The site on Novosphingobium S-adenosyl-L-homocysteine hydrolase posed a mixed chemical problem: covering a hydrophobic helical surface while accommodating the acidic and basic side chains around it. All structures and outcomes described here were computed, and none was measured.

Target sequence: MSGLGREVIRARAMRGGIAVLAALALLCSGEARAACIDEPVTTAARLHEFEMMMMDVSLRCTRLGIAMQADFDGMVTAHRSLFDEASVRLRRFFGEGVDGPRHGSAYDRYATLLANRYGGGNTSLDACRVFDGVAAEVAKAGDGGRMLGAVARAMIEHPLLERATCSPAP

Starting minibinder: MRFDLDPEEFRKRFVDVFKEFLRFARKNNEGFLDLLVEFLYLFKKFFFHPEGDLDEFKEPFERFEEKFERYR

Co-folded model of the target and the binder:
């Protein structure tokens, strides 16, 4: 008989006419959705990328004579739960822990790309003073992370994760 | 309340206004958070541009200052 009963069933579904397959593909837009990141992951990506940017800026500004490191550390400490939650969500997005811990994971490569993205470039003394002010005021904000979230959204309009994962062009 | 075209004076005024606005926006007013997002967008462009591009930011910065004055 049909030697491939399981495959015959799947083949019939795919063989159910090209128009039917096209319609099913459209109805199953979930496949495209699986390739794009959702809003909670995008928010976590902005927050984490902002943290990495501010860390690299703080190191650079400290070398230029602006004592920004303490204000950066204060910002991270004041909002530690939000930064940790973002990191956990990103690790889950990259599938860490699915088959056990993996060194050199996709998350680790992503983190390296972020550090490299903001590790170079030129930061003027005036920009350093602004970045330091941002860190200091965000550190003082007892608003459940509302100011932090607004700042991260403004500074990280299109997070690297979004551009690397979802195609912007059709 | 508008800037001389001197780039050094513009940068110093930008920094001073930005610091004052940051302290004001920290008070968690929804209108000021939206304005903070707009101001940081201008700052980000200033941060990544050569000094010669400051002319692009004068008009948007003046519009921001006018909005900020309505809240003060």
């Amino acid at each position: 008989m049909s030697g491939l009963g399981r495959e015959v069933i799947r083949a019939r579904a795919m063989r159910g006419g090209i128009a039917v397959l096209a319609a099913l593909a459209l109805l199953c837009s979930g496949e495209a959705r699986a390739a794009c990141i959702d809003e909670p992951v995008t928010t976590a990506a902005r927050l984490h990328e902002f943290e990495m940017m501010m860390m690299d800026v703080s190191l650079r500004c400290t070398r230029l004579g602006i004592a920004m490191q303490a204000d950066f550390d204060g910002m991270v400490t004041a909002h530690r739960s939000l930064f940790d939650e973002a990191s956990v969500r990103l690790r889950r997005f990259f599938g860490e822990g699915v088959d056990g811990p993996r060194h050199g994971s996709a998350y680790d490569r992503y983190a390296t790309l972020l550090a490299n993205r903001y590790g170079g470039g030129n930061t003027s003394l005036d920009a350093c003073r602004v970045f330091d002010g941002v860190a200091a005021e965000v550190a003082k904000a007892g608003d459940g992370g509302r100011m932090l979230g607004a700042v991260a959204r403004a500074m990280i309009e299109h997070p690297l994760l979004e551009r690397a994962t979802c195609s912007p062009a059709p | 309340m508008r800037f001389d075209l001197d780039p050094e004076e513009f940068r110093k005024r930008f920094v001073d206004v930005f610091k004052e606005f940051l302290r004001f926006a920290r008070k968690n007013n929804e209108g000021f958070l939206d304005l903070l997002v707009e101001f940081l967008y201008l700052f980000k462009k200033f941060f990544f541009h050569p000094e010669g591009d400051l002319d692009e930011f004068k008009e948007p910065f003046e519009r921001f200052e006018e909005k900020f004055e309505r809240y003060r």

Edited positions always belong to the 72-residue binder, and residues numbered above 72 to the target. Each variant was built on and compared with the incumbent, the best design so far.

## Variant 1

The edits were F to P at position 18, L to E at 22 and R to Y at 26. In the first helix, F18 and L22 flanked V134, while R26 formed a salt bridge with E137. The variant ranked far worse and could not be placed reliably. Proline probably disrupted the helix, and glutamate may have repelled E137.

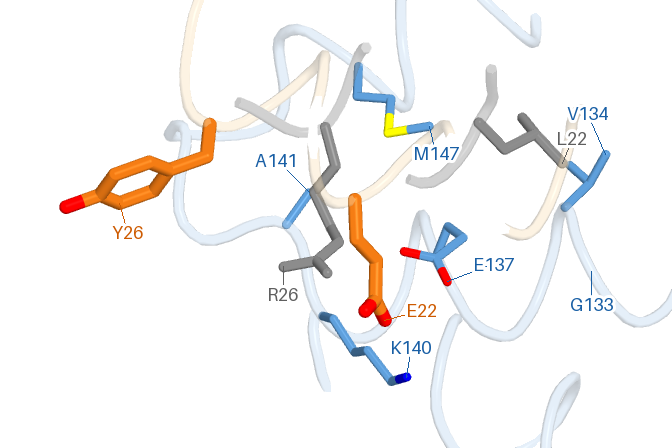
L to E at 22 and R to Y at 26, overlaid on the incumbent's pose near V134, E137 and M147, with old side chains gray, new ones orange and target residues blue. These views use one predicted model apiece and draw its polar contacts as dashes; only those that persist from model to model count as bonds in the text.

## Variant 2

K to L at position 19, L to W at 22 and R to Q at 23 altered residues that grazed R129, covered G133 and V134, and touched E137, respectively. The combination was predicted to be damaging. Its placement was uncertain, but tryptophan may have been too bulky against the target helix.

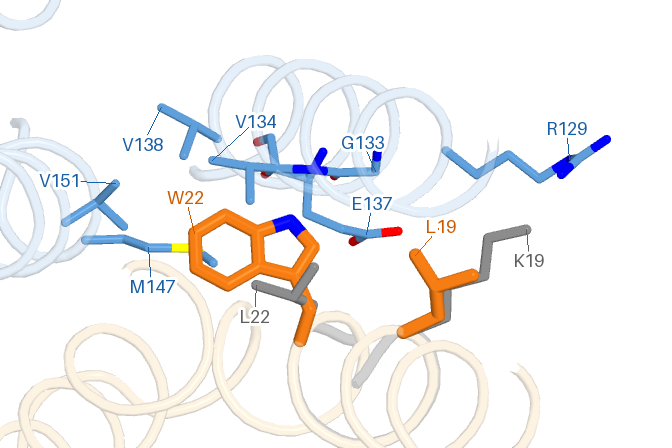
L to W at 22 and K to L at 19, overlaid on the incumbent's pose near R129, G133 and V134.

## Variant 3

R to K at position 11 came with N to M at 28 and F to T at 47. R11 paired with D126, N28 had no lasting partner, and F47 lay against T123, A127 and F131. These edits were predicted to destabilize the complex. No dependable arrangement emerged; small, polar threonine plausibly left hydrophobic surface uncovered.

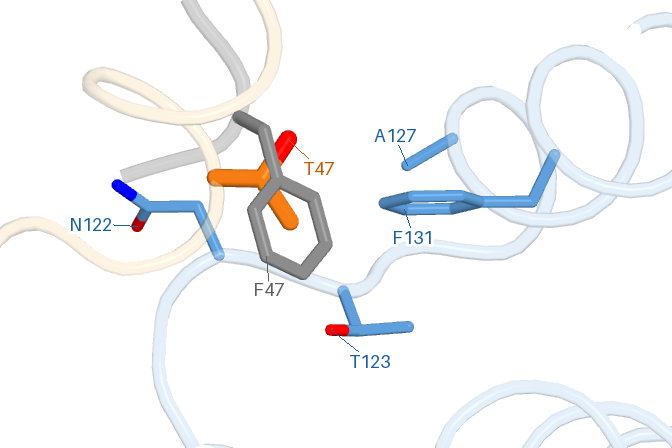
F to T at 47, with T123, A127 and F131.

## Variant 4

This variant combined R to K at position 26, L to V at 33 and L to F at 40. R26 reached E137 and M147, L33 skimmed M147, and L40 sat among V151, A154 and M155. It ranked far worse, with its docking unresolved. A rigid ring at 40 may have crowded the interface, though either shortened side chain could have contributed.

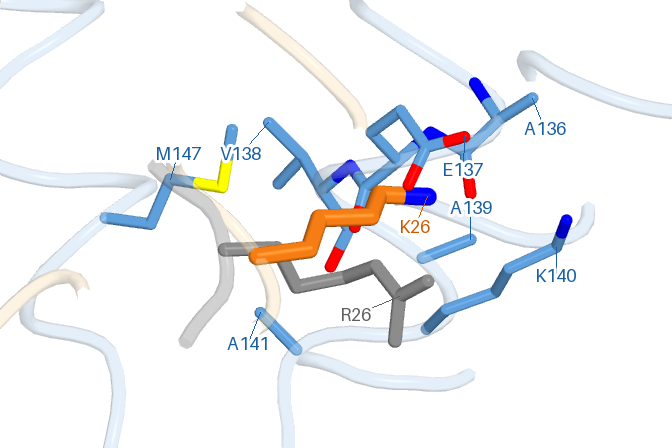
R to K at 26, overlaid on the incumbent's pose near E137, K140 and M147.

## Variant 5

F to Y at position 18 and V to I at 37 enlarged two residues, the first facing V130 and V134, the second A150 and A154. The pair was expected to reduce affinity. The geometry was unreliable, but a buried hydroxyl or a crowded methyl group could explain the loss.

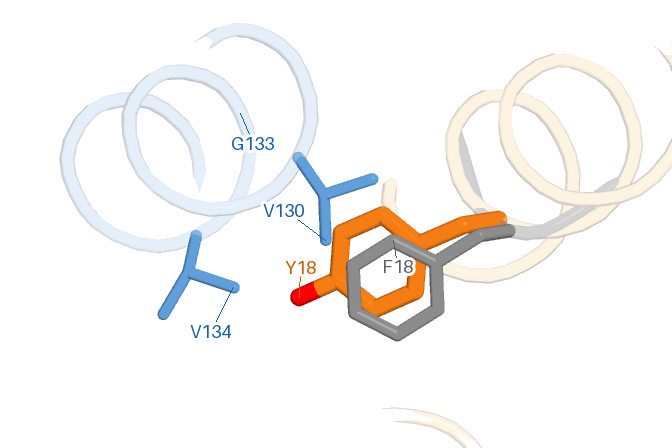
F to Y at 18, overlaid on the incumbent's pose near V130, G133 and V134.

## Variant 6

Y to H at position 41 accompanied E to I at 62. Y41 only brushed E157, and E62 lay outside the interface. The variant ranked better, replacing the starting design as incumbent. H41 rested against A154 and hydrogen-bonded to E157, while L33 settled onto M147. The smaller polar ring probably suited this acidic edge, although its effect was not isolated.

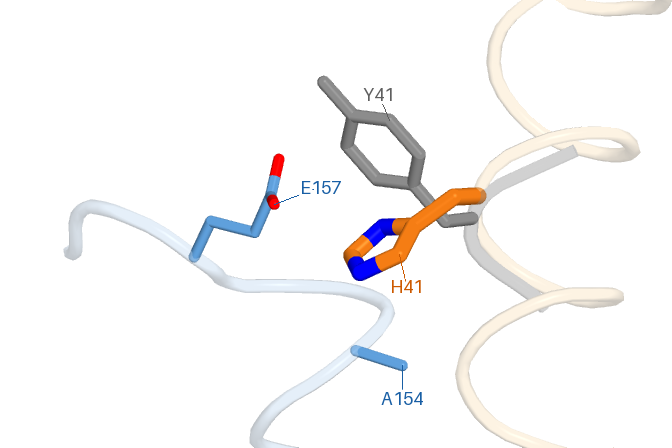
Y to H at 41, with A154 and E157.

## Variant 7

The edits were E to I at position 30 and F to P at 43. E30 paired with R146, and F43 spanned A127, V130, F131 and M155. Together they were predicted to be severely damaging, and no credible binding mode remained. Proline likely distorted the second helix while removing a central ring, and isoleucine could not keep the salt bridge.

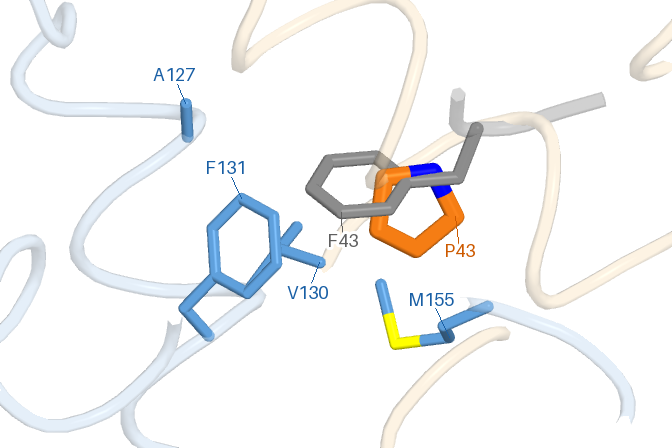
F to P at 43, with A127, V130, F131 and M155.

## Variant 8

A lone edit, L to I at position 40, reshaped the side chain meeting V151, A154 and M155. It was predicted to stabilize the complex and was carried forward. Isoleucine kept the same partners; elsewhere, R129 lost contact with K19 and formed a salt bridge with D16. Branching nearer the backbone perhaps improved the fit without adding volume.

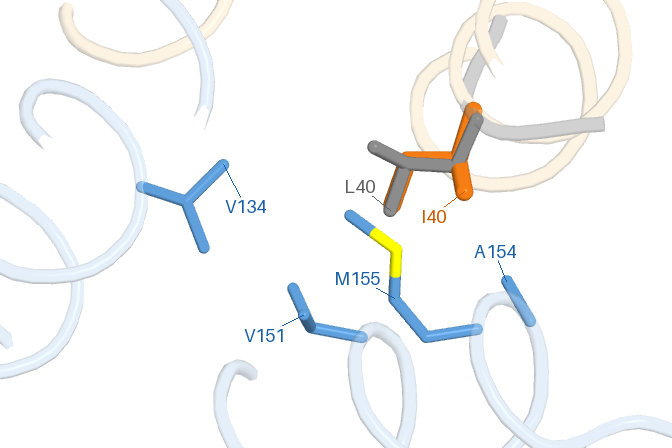
L to I at 40, with V134, V151, A154 and M155.

## Variant 9

P to E at position 7 joined V to A at 15 and K to L at 19. P7 had no regular partner, V15 contacted D126, R129 and V130, and K19 grazed R129. The set was predicted to be advantageous, and all three were kept. A15 made only glancing contact, while L19 lay against R129, possibly favoring the nonpolar stem of that arginine.

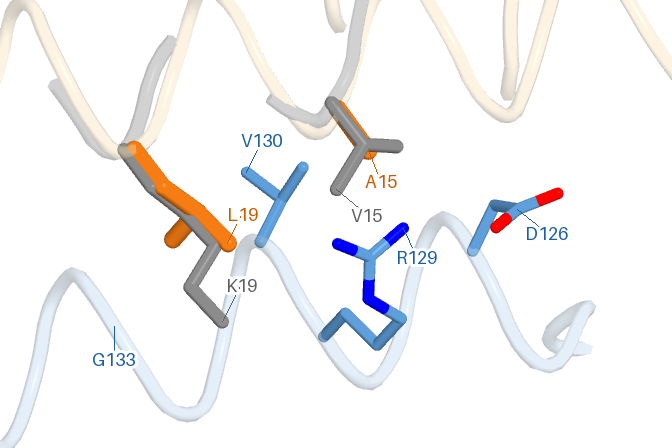
V to A at 15 and K to L at 19, with D126, R129 and V130.

## Variant 10

R to K at position 11 and N to G at 28 changed a neighbor of D126 and a loop residue off the interface. The ranking hardly moved, so the incumbent stayed. Lysine still touched D126, suggesting that either cation served.

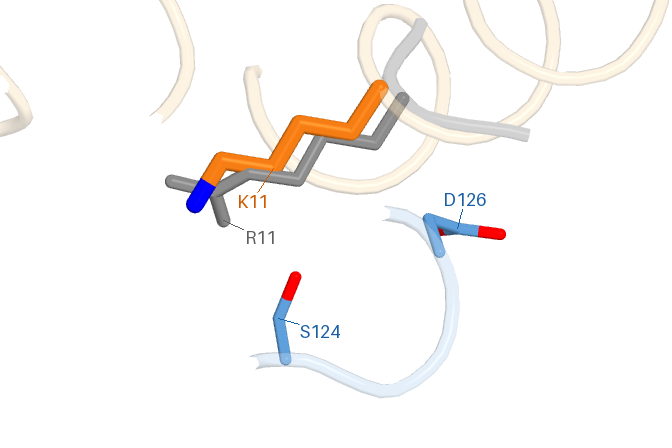
R to K at 11, with S124 and D126.

## Variant 11

The edits were A to R at position 15, F to Y at 18 and K to F at 44. A15 lay near R129, F18 met V130, and K44 engaged E157 and the backbone of A154 and M155. The variant was expected to reduce affinity sharply and lacked a trustworthy placement. Phenylalanine could not replace lysine's polar bonds, arginine may have repelled R129, and tyrosine was again a suspect.

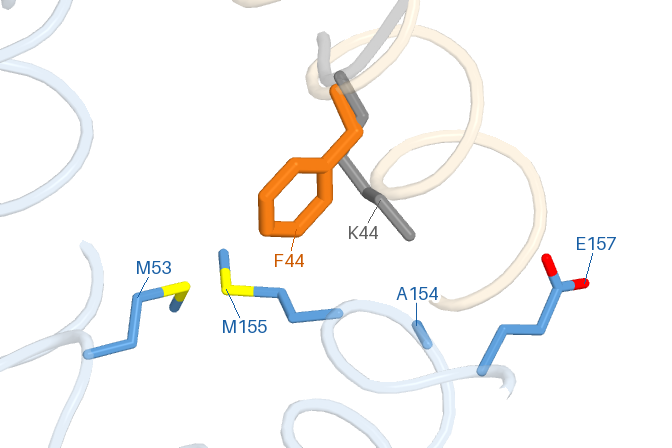
K to F at 44, with target residues M53, A154, M155 and E157.

## Variant 12

R to Q at position 11, R to Y at 23 and F to L at 43 replaced the partners of D126 and E137 and the ring spanning A127 to M155. The result ranked worse. Q11 gained a hydrogen bond to S124, but Y23 scarcely reached E137 and L43 lost A127. The missing salt bridge and reduced coverage probably outweighed the gain.

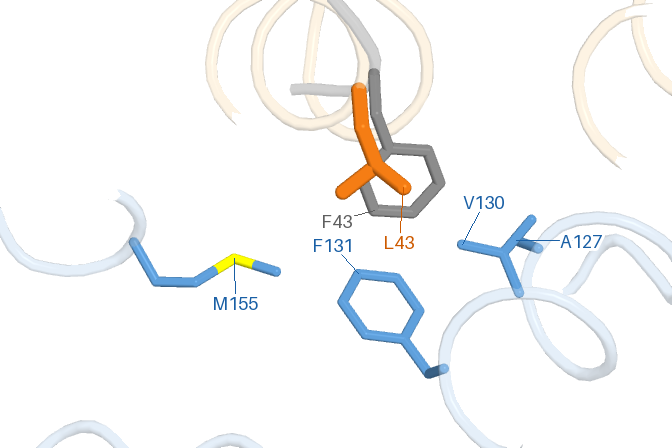
F to L at 43, with A127, V130, F131 and M155.

## Variant 13

R to K at position 11, beside D126, was paired with H to F at 41, beside A154 and E157. The edits were predicted to be tolerated, leaving the incumbent in place. F41 kept both partners, K11 loosened from D126, and E30 paired with R146. Histidine's polarity therefore seemed dispensable.

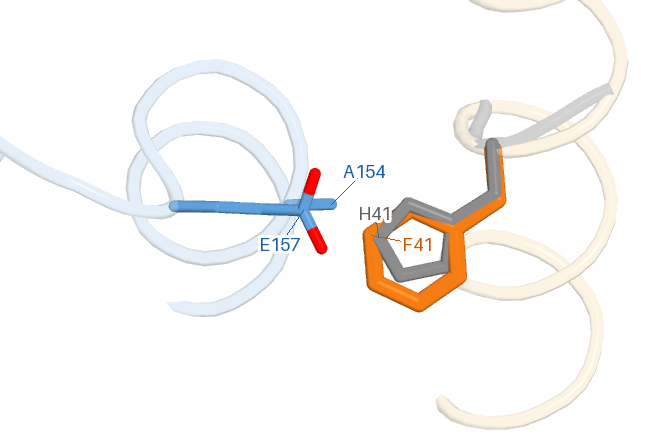
H to F at 41, with A154 and E157.

## Variant 14

E to Q at position 30 and E to K at 59 replaced acids that had no persistent target contact in the incumbent. The variant was expected to enhance affinity and became the incumbent. Neither new residue engaged the target, so contacts did not explain the gain.

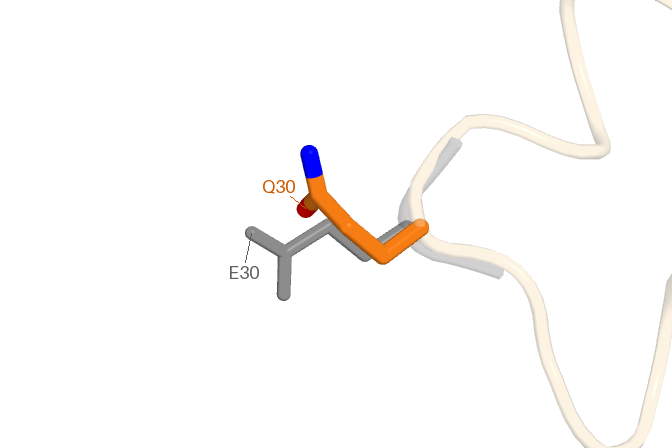
E to Q at 30, with no target residue near enough to draw.

## Variant 15

F to L at position 43 came with K to R at 44. F43 covered A127, V130, F131 and M155, while K44 bonded to E157 and the nearby backbone. The pair was predicted to destabilize the complex. L43 lost A127 and M155; R44 kept the salt bridge but lost the hydrogen bond to A154. Either loss could have been responsible.

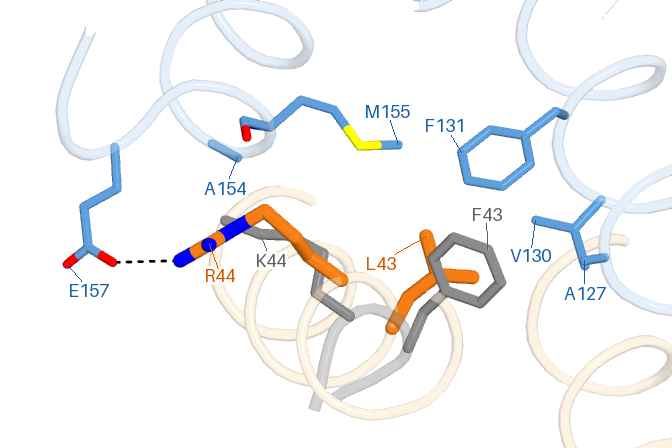
F to L at 43 and K to R at 44, with A127, F131, M155 and E157.

## What the predictions favored

Variant 14 was best overall and ranked far better than the start, also carrying the edits of variants 6, 8 and 9.

Final sequence: MRFDLDEEEFRKRFADVFLEFLRFARKNNQGFLDLLVEFIHLFKKFFFHPEGDLDEFKKPFIRFEEKFERYR

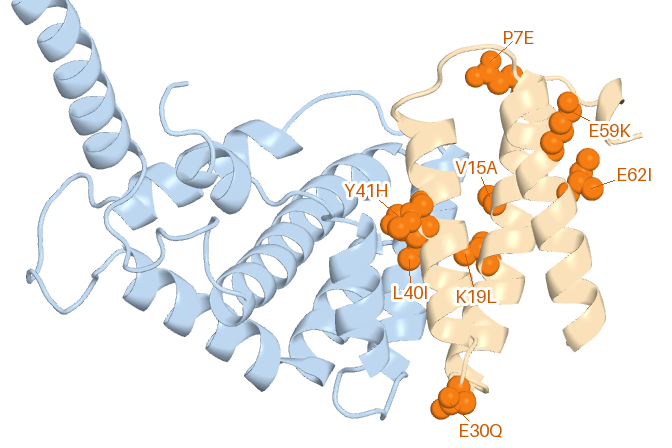
The final complex, with the target pale blue, the binder pale orange and side chains that differ from the start as orange spheres.

The predictions favored a hydrophobic binder face: phenylalanines at 18, 43 and 47 along A127, V130 and F131, leucine at 22 over G133 and V134, and aliphatic residues at 33, 36, 37 and 40 along M147 to M155. Isoleucine over leucine at 40 was the only preference tested alone.

At the rim, they favored D16 and L19 beside R129, arginines at 23 and 26 beside E137, histidine or phenylalanine at 41, and lysine at 44 reaching both E157 and the target backbone. Judging from combined edits, they disfavored proline within the contacting helices, tyrosine at 18, an acid at 22, bulky rings at 22 or 40, and smaller residues at 43 or 47.